User: The target is the PAS domain S-box protein from Nostocales, possibly just one domain of it.

Target sequence: MCLELEPSQNILQSGQNQTLKSVKIDAKILQSLQLMLRGDRVAFVELIECYLTETPRLVQDISTAITTQDAQTLLNTAHQLKSSSASVGAIALAQLCKVLEAQGCSSKLENSLELISQLYQEYEQVKTALEKELAKEIP

Starting minibinder: YKRRKLSREERKKRFEEFKRDFGRFGIRIYNVIKKVIKSENPDDEDVDEDEIDELMDAFMDFIEELLDQ

Structure prediction before any mutation:
Amino acid sequence: MCLELEPSQNILQSGQNQTLKSVKIDAKILQSLQLMLRGDRVAFVELIECYLTETPRLVQDISTAITTQDAQTLLNTAHQLKSSSASVGAIALAQLCKVLEAQGCSSKLENSLELISQLYQEYEQVKTALEKELAKEIP
Amino acid sequence: YKRRKLSREERKKRFEEFKRDFGRFGIRIYNVIKKVIKSENPDDEDVDEDEIDELMDAFMDFIEELLDQ
Repeated sequence: MCLELEPSQNILQSGQNQTLKSVKIDAKILQSLQLMLRGDRVAFVELIECYLTETPRLVQDISTAITTQDAQTLLNTAHQLKSSSASVGAIALAQLCKVLEAQGCSSKLENSLELISQLYQEYEQVKTALEKELAKEIP
Repeated sequence: YKRRKLSREERKKRFEEFKRDFGRFGIRIYNVIKKVIKSENPDDEDVDEDEIDELMDAFMDFIEELLDQ
């Protein structure tokens, strides 16, 4: 079972989570990805499914690296998640990973604990948005 | 702007960096790109590694632009 934080993480929000009307997936980036895959729908679906398959482990590894104060793993894993998230248009998640990467690089992990709940929350929103994109490809 | 052609050694180095940057997802990207090129050229003996490399280079250029900001 994936180790989950208590529901109180969501209670610690500043009151802005419920107003997230922003697009979690950049449509122009997704279109660019589809064009690079030469309009191959099967390839596009496969790539998104691969992202959704690999990313839960990266999110868990980042959380573990923060709680065990493993700056090197935090740096490397956040870098990988930043890159993969950008490629599917998940820019907000990529930006969060950029912050985590910098903290791993500087070995200043004191603020990283607060980011764990944001990381899980942002990934869940990205997952939901990508699943909607996949549904468009399989009407 | 004008880009010099990458040597084989430079492409190998760029690809190793790509694999590090993307981890296991990078291998999946590469395999998907190979499938796209293969579906256009069903004869495996005629698969042009340069076409695969060019598409990988374009993908990596795209990602680098996204991450530069």

Reply: All structures and binding effects described here come from computer prediction, not from laboratory measurement.

User: What does F25E do in the binder's second helix?

Reply: The mutant ranks about level with the start, which remains the working design. The phenylalanine lies against target L47, C50, Y51 and S84, while glutamate reaches only C50 and E54. Binder R20 also loses a backbone hydrogen bond to target Q80. Why these losses cost so little is unclear.

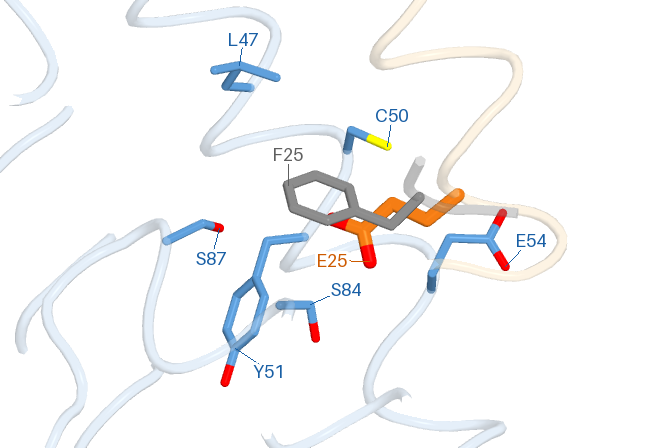
F25E with target L47, C50, Y51, E54, S84 and S87, the old side chain in gray, the new in orange and target residues in blue. Each close-up shows one of several predicted models, with close polar atoms joined by dashes; the text goes by what most predictions agree on, which may be fewer bonds.

User: And I52L, in the third helix?

Reply: This is a better predicted binder and becomes the working design. Neither side chain makes lasting contact with the target, so contacts do not explain the gain. Leucine's greater preference for helices may contribute.

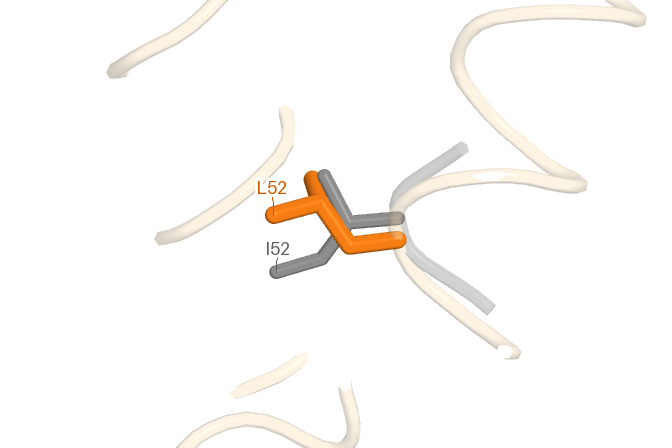
I52L, with no target residue close enough to show.

User: What about I29V in the second helix?

Reply: It is predicted to be tolerated, without gain, and is set aside. The smaller valine still meets target L47. Binder V32 loses touch with L47, while binder L55 picks up target R38.

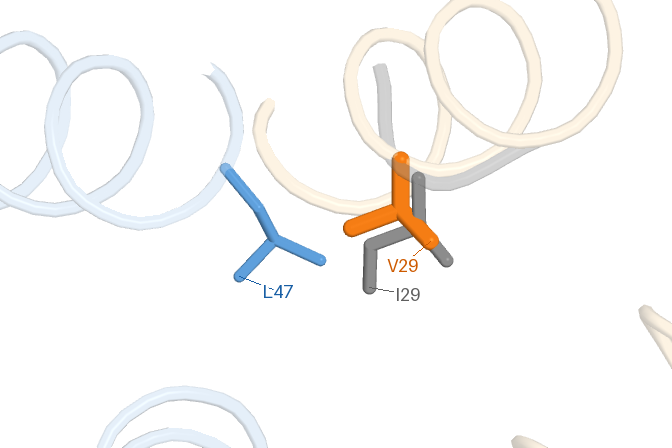
I29V beside target L47.

User: How does K5P fare?

Reply: The ranking hardly moves, so lysine stays. This loop position near the binder's N-terminus has no consistent target contact with either residue.

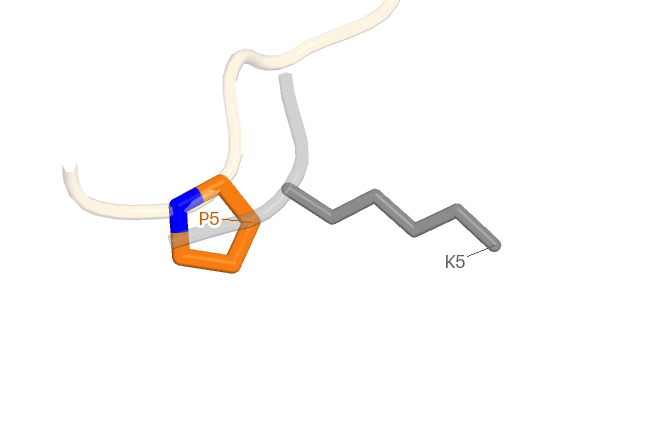
K5P, with no target residue within drawing range.

User: What happens with R28L+I63L+Q69W?

Reply: Together they are expected to hurt, and none is kept. Leucine at binder position 28 retains the contact with target C50 but cannot form arginine's salt bridge to E54. Position 63 still meets target S87, and the terminal residue still only grazes K98. Binder V32 and K35 lose packing against target L47 and E46, respectively. The missing salt bridge is a plausible cause, but the mutations are not separated.

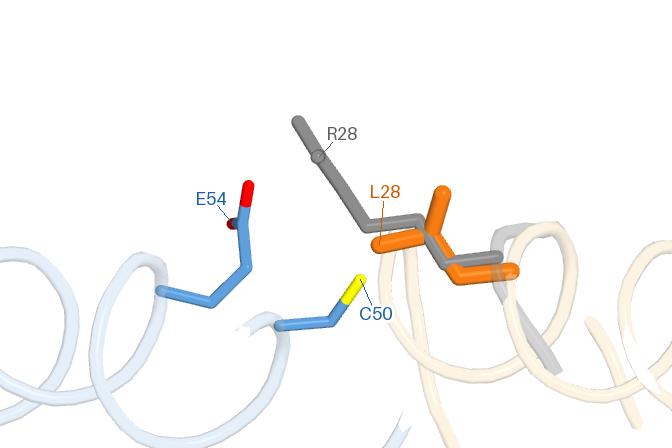
R28L with target C50 and E54.

User: And F22N+R28K+V32L?

Reply: This mutant ranks higher and takes over as the working design. In the first helix, F22 rests against target S83 and S84, whereas N22 hydrogen-bonds to S83 and the backbone of S84, a natural pairing for an amide. Binder K28 forms its salt bridge with target E46 instead of E54, and touches L47 as well as C50. L32 keeps valine's partners, target A43, E46 and L47.

Binder F25 also gains target S87 and V88, although backbone hydrogen bonds from binder R20 and D21 disappear. No single mutation can be given the credit.

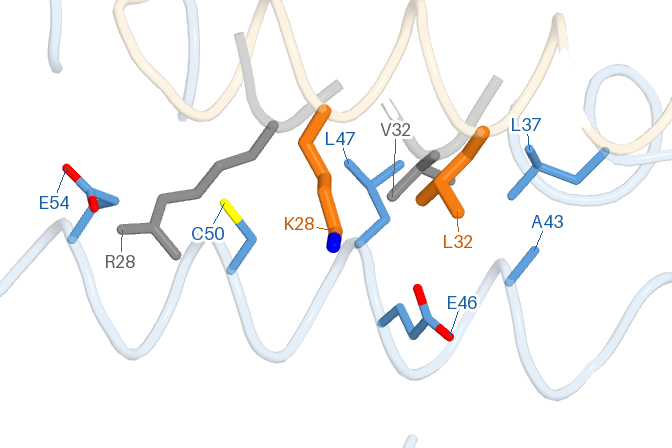
V32L and R28K with target L37, A43, E46, L47, C50 and E54.

User: What does L66K do, near the end of the third helix?

Reply: It is predicted to be advantageous and joins the working design. Leucine touches target I29. Lysine preserves that contact and adds a salt bridge to target D26. Its hydrocarbon stem and charged tip probably suit a spot where a nonpolar residue neighbors an acidic one.

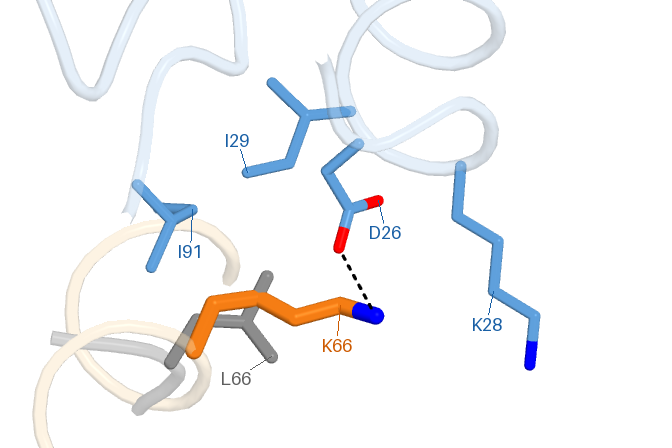
L66K with target D26, K28, I29 and I91.

User: How about K35R in the second helix?

Reply: No real change is predicted, and it is not adopted. Lysine here has no stable target contact in the working design, while arginine forms a salt bridge to target E46. Binder K28 already pairs with E46, so another partner may add little.

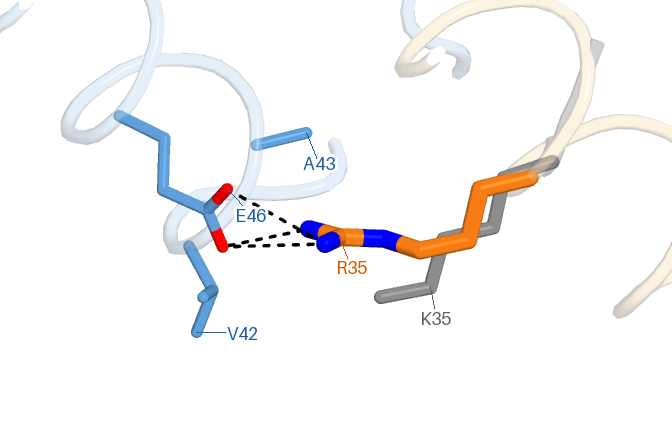
K35R with target V42, A43 and E46.

User: What comes of N22Q+K28S+E40A?

Reply: The mutant is a far poorer predicted binder and is discarded. Glutamine trades asparagine's hydrogen bonds to target S83 and S84 for packing there and a hydrogen bond to S87. Serine at binder position 28 loses the salt bridge to target E46 and scarcely reaches L47 and C50. Alanine at 40 loses the salt bridge to target R38. Removing these polar pairings together probably explains the drop, though each mutation's share is unknown.

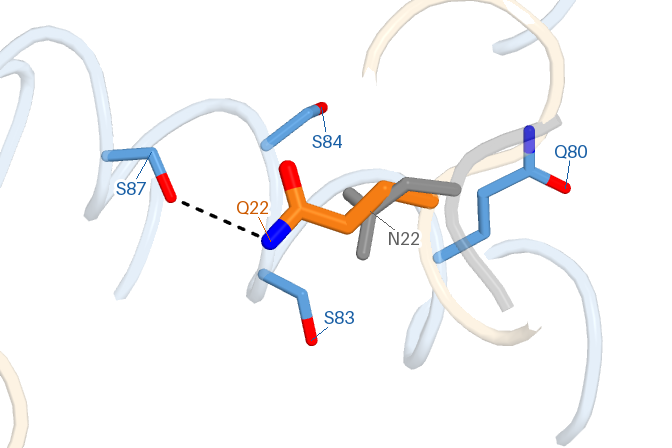
N22Q with target Q80, S83, S84 and S87.

User: And I63E in the third helix?

Reply: It ranks lower, so isoleucine stays. Isoleucine sits against target I29, A86 and S87. Glutamate keeps the last two and hydrogen-bonds to S87, but loses I29. Placing a charge on this partly nonpolar surface may cost more than the hydrogen bond returns.

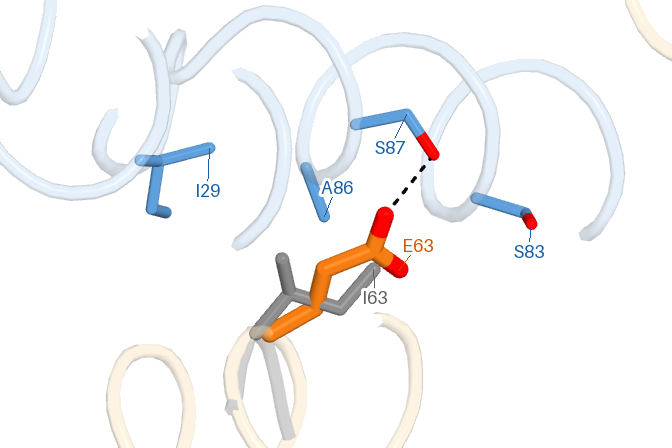
I63E with target I29, S83, A86 and S87.

User: Does E10A change anything?

Reply: Its predicted effect is negligible, and the working design stands. This first-helix position has no regular target partner before or after. Binder L55 loses contact with target M36, at no apparent cost.

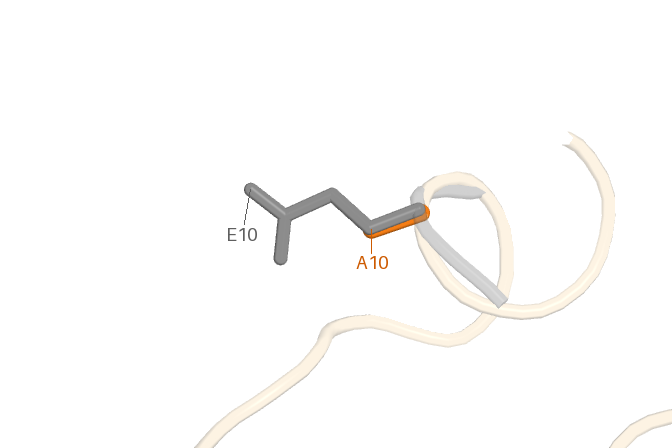
E10A, with no target residue near enough to appear.

User: What about K35R+V36I+F62M?

Reply: The combination ranks about the same and is not carried forward. Binder R35 again pairs with target E46, and I36 meets target L37 and R38 just as valine does. In the third helix, M62 keeps phenylalanine's contacts with target I29 and S32 but not K28. Binder I63 also slips off target I29.

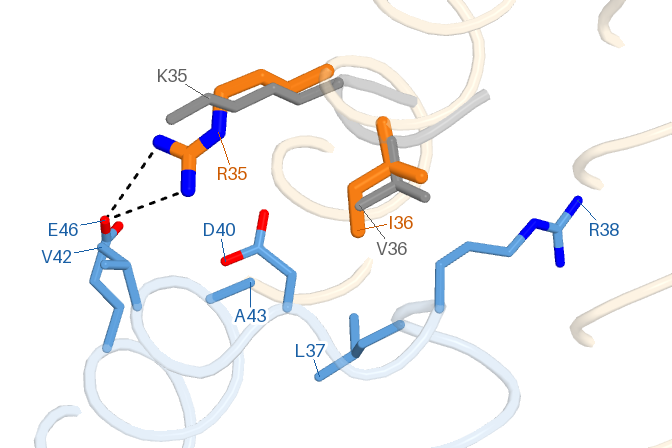
V36I and K35R with target L37, R38, D40, V42, A43 and E46.

User: And V36I alone?

Reply: It too is predicted to be neutral, so valine remains. The extra carbon at this second-helix position finds no partner beyond target L37 and R38, and binder L32 loses its contact with target E46.

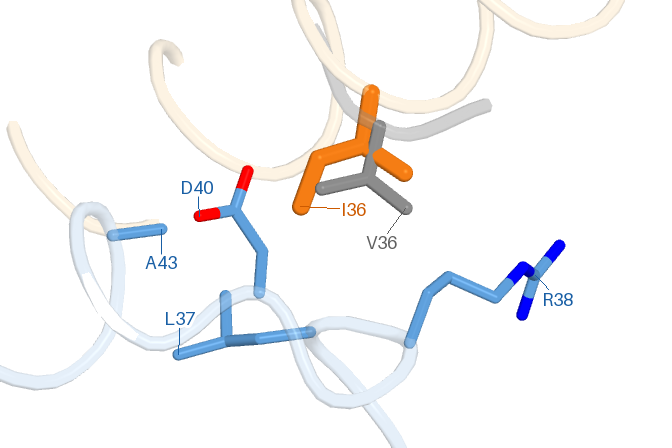
V36I with target L37, R38, D40 and A43.

User: How does M56L in the third helix do?

Reply: This mutation is expected to hurt and is dropped. Methionine lies against target M36, which leucine only brushes. The longer, more flexible side chain seems better able to span that distance.

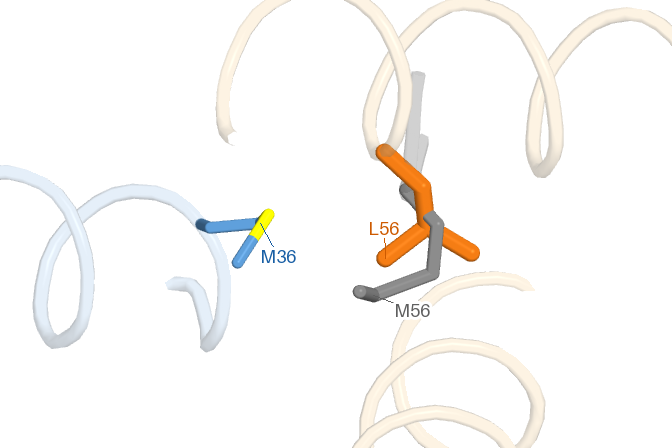
M56L beside target M36.

User: What is the effect of L6A+R24P+I63A?

Reply: The set is predicted to be tolerated, leaving the working design unchanged. Binder position 6, in a loop, has no persistent target contact either way. P24, early in the second helix, still touches target E54 but lacks arginine's salt bridge. A63 retains target A86 and gives up I29 and S87. Unless the mutations offset one another, this suggests that I63E suffers more from its charge than from lost packing.

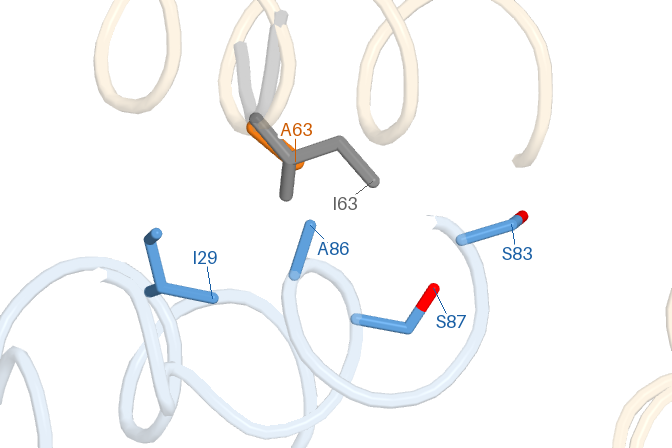
I63A with target I29, S83, A86 and S87.

User: And F25N?

Reply: It ranks far lower and is not kept. In the working design, the ring covers target L47, C50, Y51, S84, S87 and V88, while asparagine reaches only Y51 and S84. Binder N22 shifts a hydrogen bond from target S83 to S87, and binder M56 loses target M36.

A small polar residue probably leaves this largely hydrophobic patch poorly filled. Yet F25E is tolerated in the starting design, where the ring covers less, so its importance may depend on the surrounding sequence.

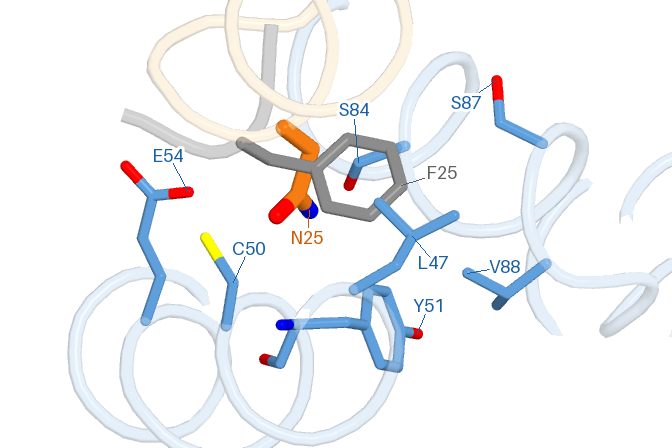
F25N with target L47, C50, Y51, E54, S84, S87 and V88.

User: Which design comes out best overall?

Reply: It is the working design carrying F22N+R28K+V32L+I52L+L66K. It ranks far above the start, and its interface is predicted with confidence.

Final sequence: YKRRKLSREERKKRFEEFKRDNGRFGIKIYNLIKKVIKSENPDDEDVDEDELDELMDAFMDFIEEKLDQ

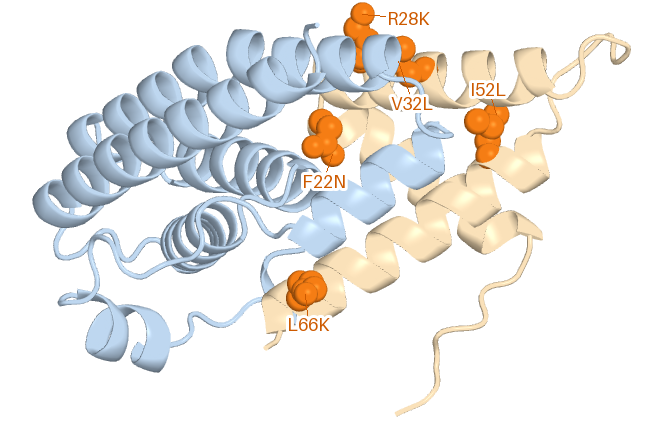
The whole final complex, with the target pale blue, the binder pale orange and side chains that differ from the start as orange spheres.

User: What does this target want from a binder?

Reply: The predictions favor hydrophobic coverage of two areas. In the final design, binder F25 supplies an aromatic ring for the patch around target L47, Y51 and V88, supported by binder I29 and L32 on L47. The third helix covers the region of target I29, L33 and M36 with L55, M56, F59, F62 and I63, and methionine is preferred to leucine at 56.

Around these areas, the predictions favor matched polar partners. Binder K66, pairing with target D26, has the most direct support. Binder N22 hydrogen-bonds to target S83 and S84, and binder K28 and E40 pair with target E46 and R38, but these three are changed only in combinations. Leucine is favored at binder position 52 despite having no lasting target contact.

The changes predicted to be worth avoiding are asparagine at binder position 25, glutamate at 63, leucine at 56, and removing the polar pairings at 22, 28 and 40 together. A second positive partner for target E46 or slightly more bulk at binder position 36 brings no expected gain.